Side-chain replacements in a minibinder against a gamma-glutamylcyclotransferase family protein

This site asks a binder to satisfy exposed backbone hydrogen-bonding groups on a β-strand while fitting against a mixture of nonpolar and charged side chains. The target is a gamma-glutamylcyclotransferase family protein from Thermodesulfobacteriota, and the binder has 63 residues. All structures and binding outcomes here come from computation, not measurement.

Target sequence: MKYYVFVYGTLRQGCSNHHLLKNARFLGRARTMEKYALYVDDFPYLYKEQPWSRIRGEVYEVDDDGFSRLDELENHPFWYQREKRAVILEGGVIMDVWVYFFPRAKGTLVNSGDYLASDLCCNR

Starting binder sequence: NPTRRTIRLEDYGISYAELKEKMADLRREYEGQNGTIIVRLEKDEDGEYYWVVTVIVEEEENQ

A model of the two together, with the target as the first chain:
């Protein structure tokens, strides 16, 4: 089967876990349609219950094995919980994609909603 | 192996708020089928914009 995943943190291009997407098809850069709160501690933590900013990220298409590896990385459902949410791709296409949320605020709020645009990503 | 096909539901001349509700309804309807919702903004022959909503589902062949 094929799964579409929005990644907003260490899985993004140029980040420490991006290698886990080496066989995935890149669909483009995107922003979430709704607002959430992006926090950063040891990892990025996306808190869905605090509407703060649209979150910047990337959309990938993965197969069953790829999706299972992402669930293992995120320790779903025990650490991150994934839900489907709408994102807006560059070019204006909207897709309903999998997003890994965290059930509470953890770390420092990133006002912009862009993990790569904050100085916090440079200290990983 | 599941057979993948595209189900194009409707061309919609609807508001952004109505689009959000439609996407939530489709997400619920196709959740068990691993349905993928894709929305494009299209332009008709008269130059008016409208939303095109497509659901891609993977189906098991009956054996």
């Amino acid at each position: 089967m094929k799964y579409y995943v929005f990644v907003y943190g260490t899985l993004r291009q140029g980040c420490s876990n991006h290698h886990l997407l080496k066989n995935a098809r890149f669909l483009g850069r995107a922003r979430t349609m709704e607002k959430y709160a992006l926090y950063v501690d040891d990892f990025p933590y996306l808190y869905k219950e605090q509407p703060w900013s649209r979150i910047r990220g990337e959309v990938y298409e993965v197969d069953d094995d790829g999706f299972s590896r992402l669930d293992e990385l995120e320790n779903h459902p025990f650490w991150y919980q994934r839900e489907k949410r709408a994102v807006i791709l560059e070019g204006g296409v909207i897709m309903d994609v999998w997003v890994y949320f965290f059930p509470r605020a953890k770390g420092t709020l990133v006002n912009s909603g862009d993990y790569l645009a904050s100085d916090l990503c440079c200290n990983r | 192996n599941p057979t993948r096909r595209t189900i194009r539901l409707e061309d919609y001349g609807i508001s952004y708020a109505e689009l959000k509700e439609k996407m939530a309804d489709l997400r619920r309807e196709y959740e068990g089928q691993n349905g993928t919702i894709i929305v494009r903004l299209e332009k008709d022959e008269d130059g008016e914009y409208y939303w095109v909503v497509t659901v891609i589902v993977e189906e098991e062949e009956n054996q």

In the starting model, the binder's second strand pairs with the target backbone at I94 and D96. Its first helix lies across target M33, E34, K84, A86, I94 and D96, while a loop and its third strand meet the target's N-terminus. Each design is made from, and compared with, the best one so far, called the reference. Replacements are always in the binder.

Design 1. N34K changes a loop asparagine that rests against target M1 and Y3 and hydrogen-bonds to the backbone of target K2. Once it is made, the binder is predicted to grip the target far more loosely than the reference does. The model cannot place it reliably. Lysine may be too long to reproduce the hydrogen bond, and it brings positive charge near target K2.

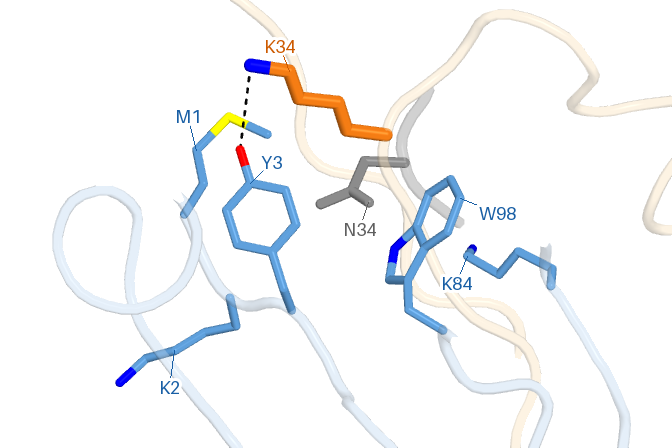
N34K beside target M1, K2 and Y3, with the old side chain in gray, the new one in orange and target residues in blue. Only one of the repeated predictions is pictured each time, with dashes for its possible hydrogen bonds; some don't hold up in repeat predictions, and the text doesn't count them.

Design 2. K20H replaces a helix lysine that lies against target M33 and E34, forming a salt bridge with the latter. Bearing this replacement, the binder is expected to bind much less strongly. No dependable arrangement emerges. Histidine, shorter and mostly neutral, probably supplies neither the charge nor the flexible reach of lysine.

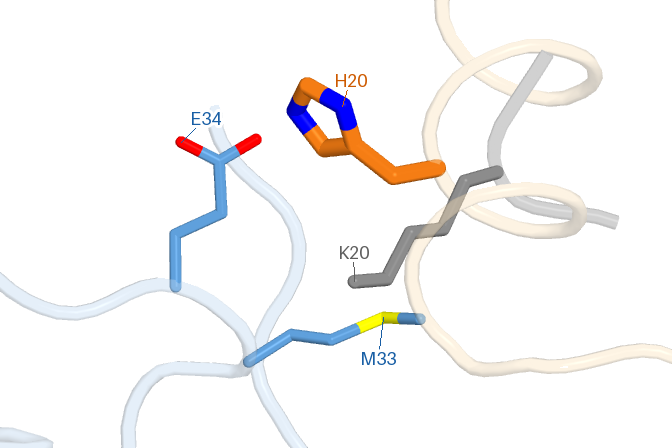
K20H with target M33 and E34.

Design 3. V39R alters a second-strand valine whose backbone hydrogen-bonds to that of target I94. The variant is predicted to show far weaker binding than the reference. Its contacts are uncertain, but a long, charged side chain may be hard to accommodate where the two backbones meet.

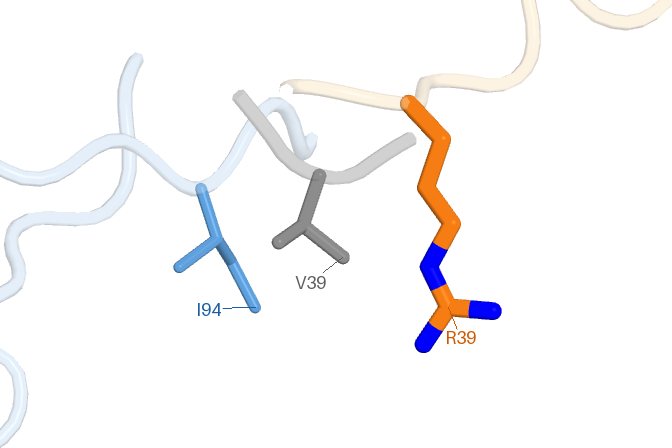
V39R next to target I94.

Design 4. N34F puts an aromatic ring in place of the asparagine that touches target M1 and Y3 and bonds to the target K2 backbone. The computed binding call is greatly weakened relative to the reference. The complex is poorly defined. Since lysine also fares badly here, the position seems to need a compact polar group, and phenylalanine has no side-chain hydrogen bond to offer.

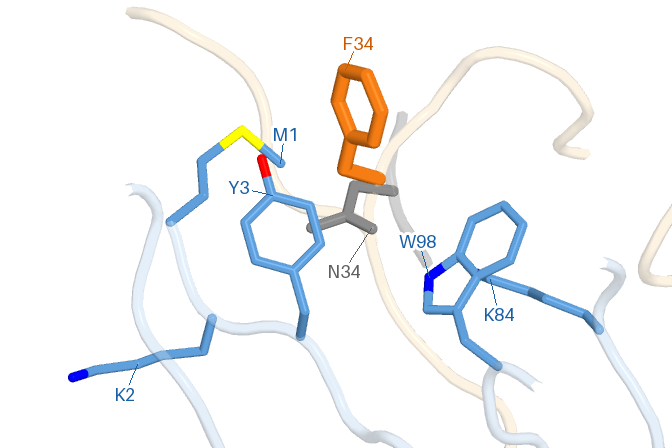
N34F among target M1, K2, Y3, K84 and W98.

Design 5. I38R+E58Y changes two strand residues: I38 sits against target M95, while E58 touches target M1 and hydrogen-bonds to the target K2 backbone. The modelled interaction loses a great deal of strength against the reference. Neither new side chain can be located with confidence. Charge beside a methionine is a plausible cost, although this design alone cannot separate the two replacements.

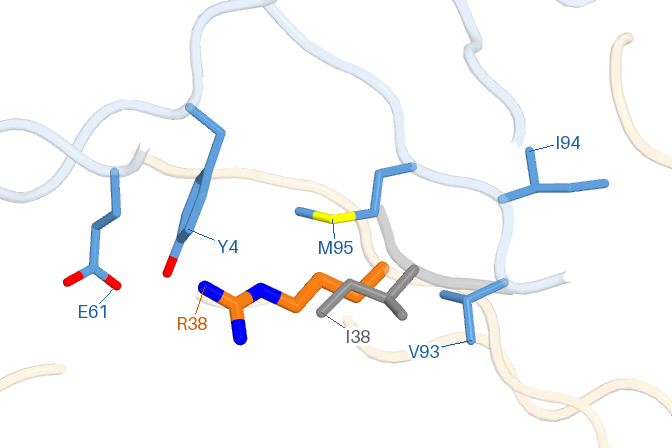
I38R, with the variant laid onto the earlier design's pose, near target Y4, V93 and M95.

Design 6. T36F enlarges a second-strand threonine that lies against target Y4. Once it is introduced, the predicted interaction weakens sharply. No trustworthy binding geometry results. The space next to the tyrosine may fit a small branched residue but not a second ring.

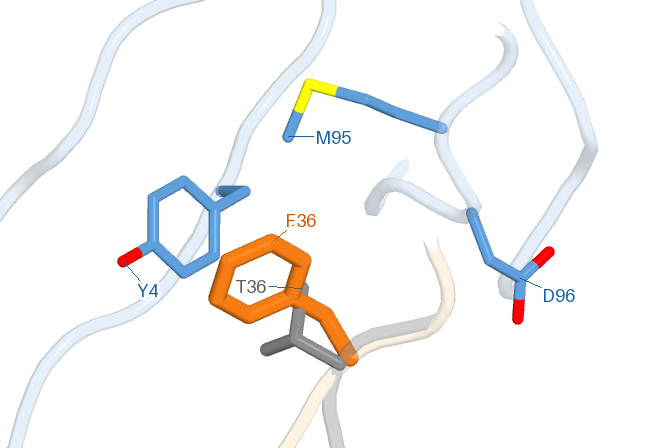
T36F with target Y4, M95 and D96.

Design 7. R27Y replaces a helix arginine that leans on target K84 and D96, hydrogen-bonding to the backbone of the first and forming a salt bridge with the second. With this change, the binder is expected to hold the target far more loosely than the reference does. Its placement is unresolved. Tyrosine cannot form the salt bridge, which likely accounts for part of the loss.

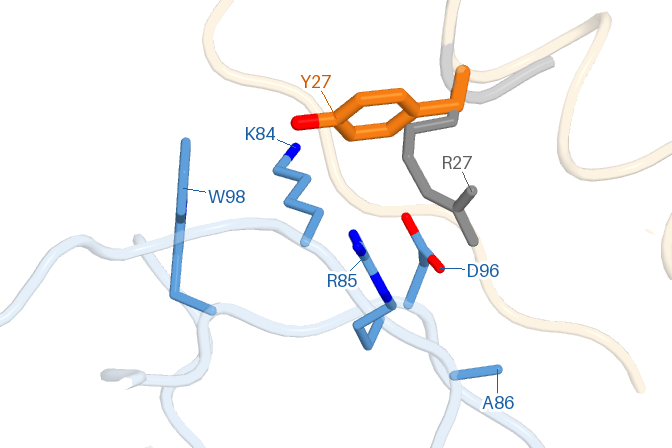
R27Y, with the variant overlaid on the earlier design's pose, beside target K84, R85 and D96.

Design 8. G35W adds an indole to a second-strand glycine whose backbone hydrogen-bonds to target K84. Carrying the tryptophan, the binder is predicted to bind much less strongly. The model offers no reliable contacts. So large a group probably keeps the strand from approaching the target.

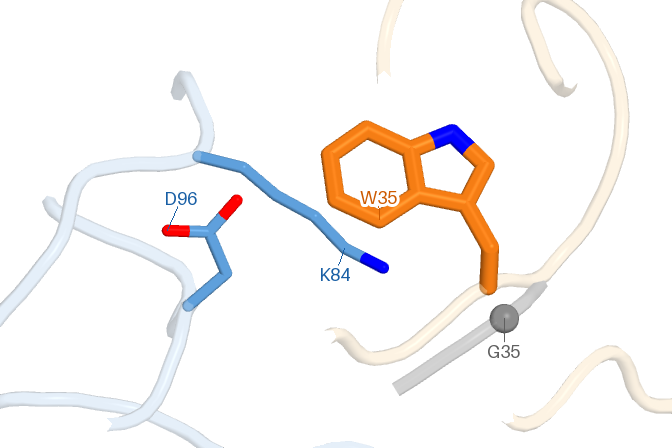
G35W near target K84 and D96.

Design 9. V39A trims the valine that pairs, backbone to backbone, with target I94. This variant is expected to show stronger binding than the reference. Alanine keeps the same hydrogen bond, so the contacts do not explain the gain. Together with V39R, the result suggests that a small side chain lets the strands settle together more easily. V39A is carried forward into the new reference.

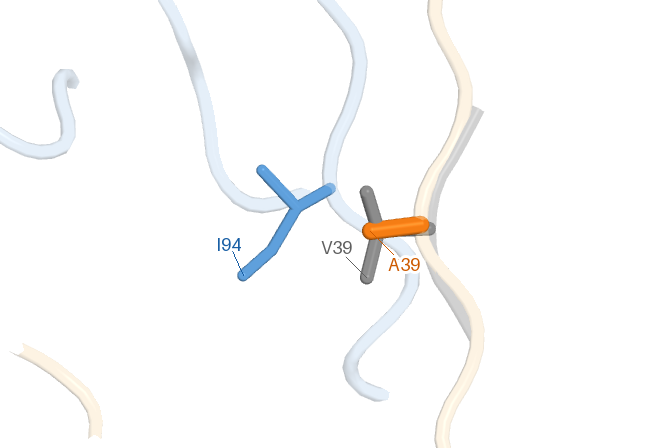
V39A opposite target I94.

Design 10. R27L removes the arginine that, in this reference, contacts target K84, forms a salt bridge with target D96 and sits near the like charge of target R85. The predicted binding call is weakened relative to the reference. Where the leucine lies is uncertain. Any relief from repulsion by target R85 apparently fails to repay the loss of arginine's reach and ion pair.

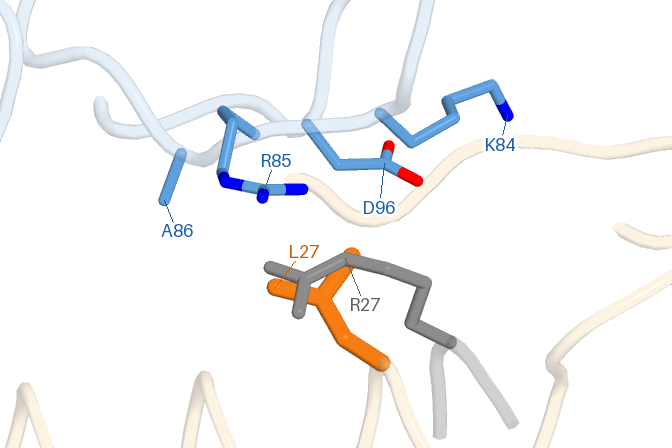
R27L with target K84, R85, A86 and D96.

Design 11. G35A adds a methyl group to the glycine whose backbone bonds to target K84. The computed interaction gains strength over the reference. The hydrogen bond persists, and elsewhere binder E58 stops packing against target K2, so no added contact accounts for the result. Alanine may steady the strand by restricting its backbone, without the bulk of tryptophan. The reference now carries G35A+V39A.

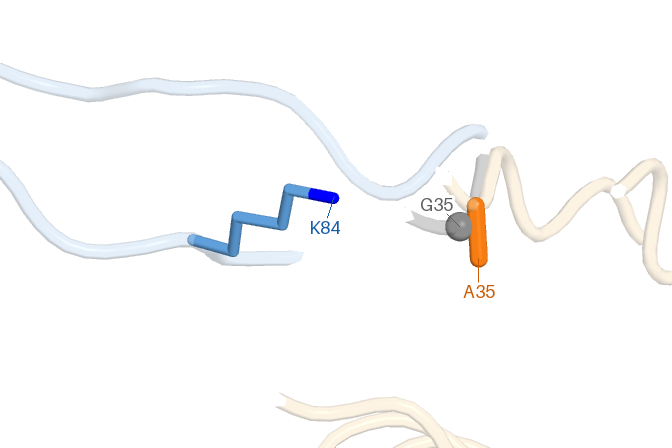
G35A beside target K84.

Design 12. Y16F+K20M changes two helix residues: Y16 rests on target M33 and I94, and K20 contacts target M33 and pairs with the charge of target E34. Once both are introduced, the modelled interaction weakens greatly. No credible docking remains to inspect. The pair removes a hydroxyl and a positive charge together, and the loss cannot be assigned to either from this design.

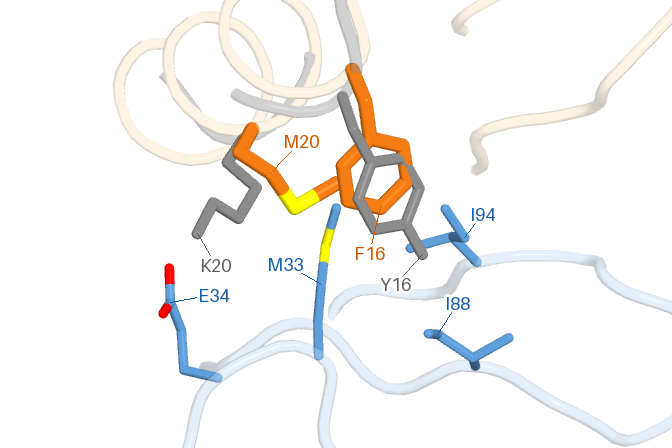
Y16F+K20M, with the variant placed on the earlier design's pose, near target M33, E34 and I94.

Design 13. I38R, now on its own, replaces the isoleucine that covers target M95. Once it is made, the binder is predicted to grip far more loosely than the reference does. Its position on the target is undetermined. This replacement is thus enough for a large loss and could explain design 5, probably because a charged group is a poor partner for the nonpolar methionine.

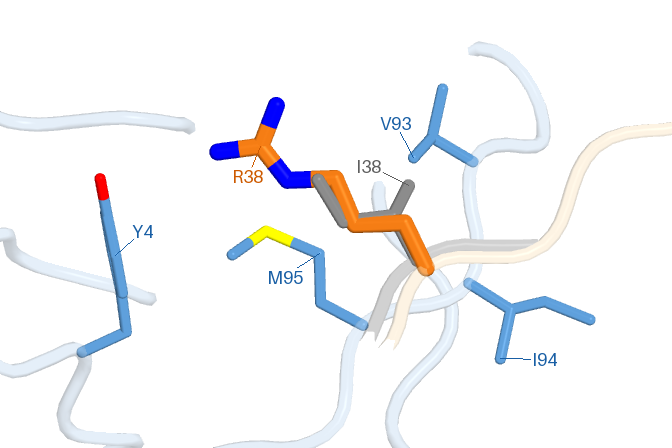
I38R with target Y4, V93, I94 and M95.

Design 14. R27K substitutes another cation for the arginine that bonds to the target K84 backbone and pairs with target D96. Bearing lysine, the binder is expected to bind much less strongly. The model settles on no clear complex. With tyrosine and leucine also disfavored, the likely requirement is arginine's long reach and flat guanidinium group, which can donate hydrogen bonds in several directions. Charge alone seems insufficient.

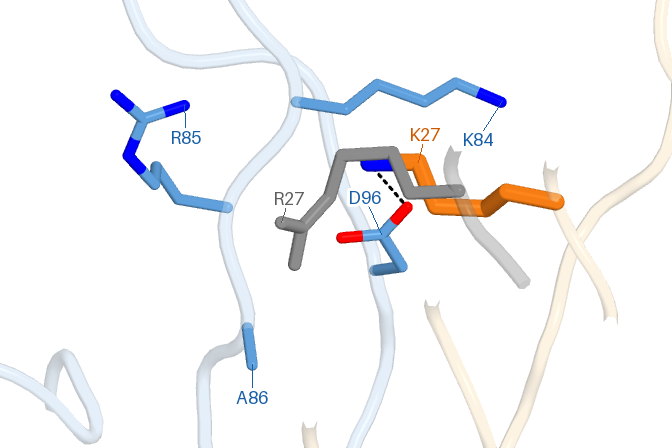
R27K among target K84, R85, A86 and D96.

Design 15. P2I+K20M replaces a first-strand proline that has no lasting target contact, along with the lysine that touches target M33 and forms a salt bridge with target E34. The variant is predicted to show far stronger binding than the reference. Binder I2 only grazes target M1, while M20 gives up the salt bridge and nestles against target M33, A86 and I94.

Covering that nonpolar patch is a plausible source of the gain, but removing proline may also improve the binder's strand, and neither replacement is tested alone. Because K20M also appears in design 12, its effect may depend on its partner, or Y16F may be costly there. Both P2I and K20M join the reference.

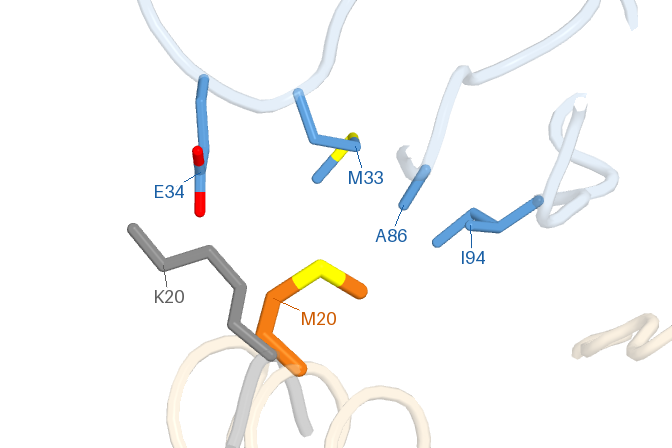
K20M with target M33, E34, A86 and I94.

Design 16. Y16I+I37Y changes the tyrosine lying on target M33 and I94 and the isoleucine that both touches target D96 and pairs with its backbone. The computed binding call is greatly weakened relative to the reference. The new contacts cannot be read reliably. Lost aromatic packing at position 16, crowding at position 37, or both could be responsible.

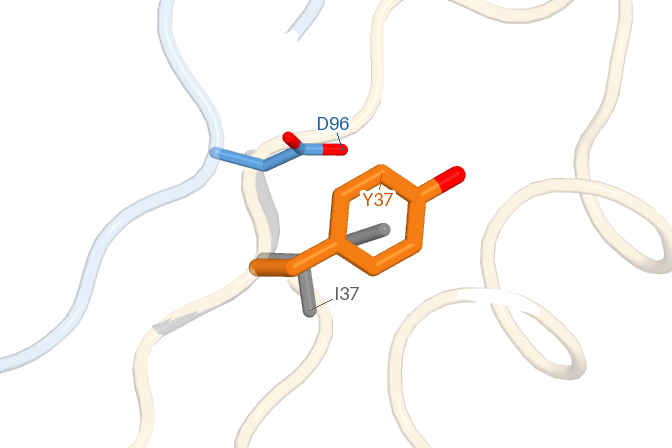
I37Y next to target D96.

Design 17. A35G+E60I restores glycine where the binder backbone bonds to target K84 and replaces a third-strand glutamate that only brushes target M1. The predicted interaction loses strength against the reference. G35 retains the hydrogen bond, and I60 makes no persistent contact. Design 11 points to the more flexible glycine as a likely cause, although E60I may contribute.

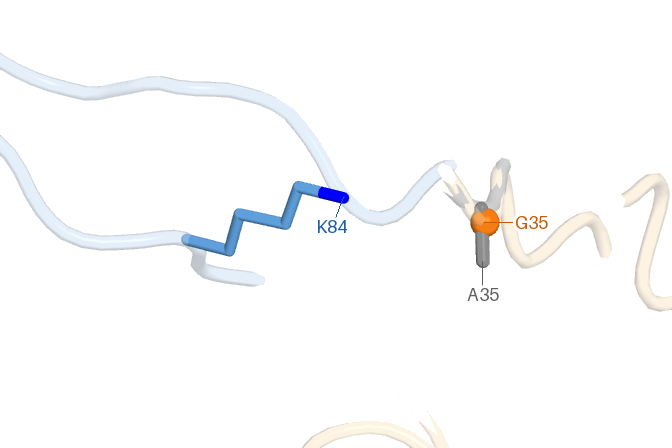
A35G beside target K84.

Design 18. E58Y, by itself, replaces the glutamate that hydrogen-bonds to the backbone of target K2. Once it is introduced, the interaction is predicted to weaken. The tyrosine lies against target K2 and Y4 and hydrogen-bonds to the latter, but the bond to the backbone is gone. That bond may secure the target's N-terminal segment better than the new contacts do.

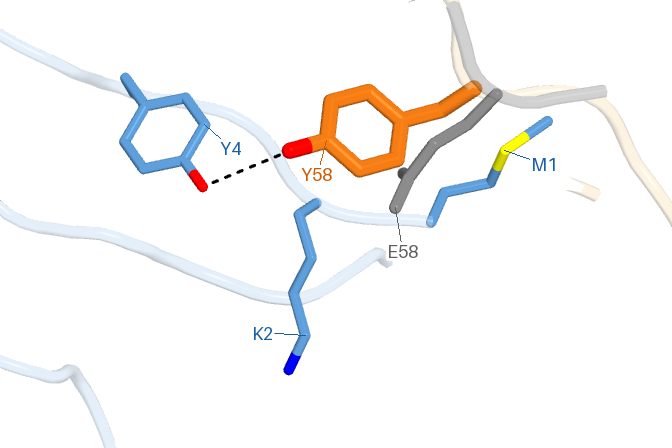
E58Y with target M1, K2 and Y4.

Design 19. M23L+E59R changes a helix methionine that presses on target I94 and a third-strand glutamate in marginal contact with target M1. Once both are made, the binder is expected to grip more loosely than the reference does. L23 only skims target A86 and I94, R59 stays at the fringe of target M1, and binder I37 loses its packing against target D96. The shorter, branched leucine may fill the space less well, though the charge reversal cannot be excluded as a cause.

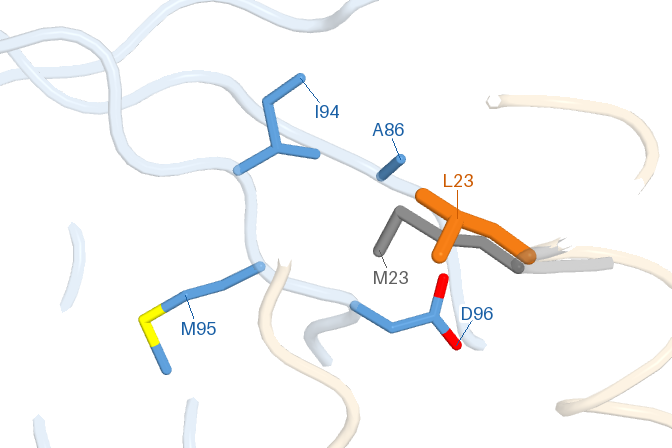
M23L near target A86, I94, M95 and D96.

The best design overall is design 15, which carries P2I+K20M+G35A+V39A. It is predicted to bind far more strongly than the starting binder, and its interface is modelled with confidence.

Final binder sequence: NITRRTIRLEDYGISYAELMEKMADLRREYEGQNATIIARLEKDEDGEYYWVVTVIVEEEENQ

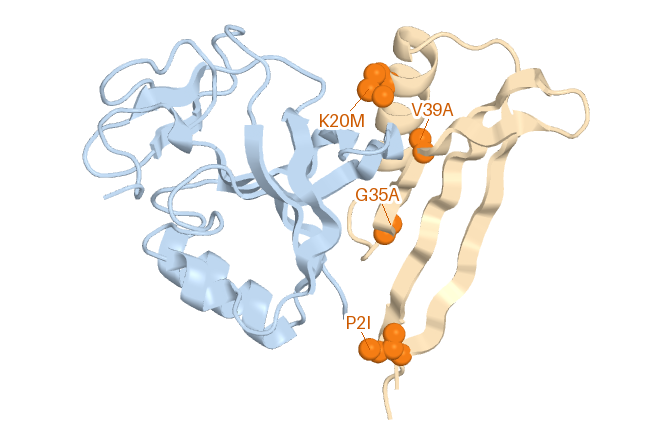
The whole final complex, with the target in pale blue, the binder in pale orange and the side chains that differ from the start as orange spheres.

Against this target, the predictions favor a binder strand whose backbone bonds to target K84, D96 and I94 through positions 35, 37 and 39, respectively. Alanine is the best residue tried at 35 and 39, even though it adds no contact. Between them, the favored design keeps a small threonine at 36 against target Y4, isoleucine at 37 beside target D96 and a nonpolar isoleucine at 38 over target M95.

On the helix, the predictions favor arginine specifically at 27, bridging target K84 and D96. Binder Y16, M20 and M23, joined by W51 from the third strand, cover the nonpolar patch formed by target M33, A86 and I94. Support for those exact residues is less direct: W51 is never varied, and the evidence for the others comes from paired replacements, with M20 favored alongside I2. At the target's N-terminus, polar N34 and E58 are preferred, each bonding to the backbone of target K2.

The predictions argue against bulky residues at 35, 36 and 39, against arginine at 38, and against giving up a hydrogen bond to the target backbone for a larger side chain, even one that touches more of the target.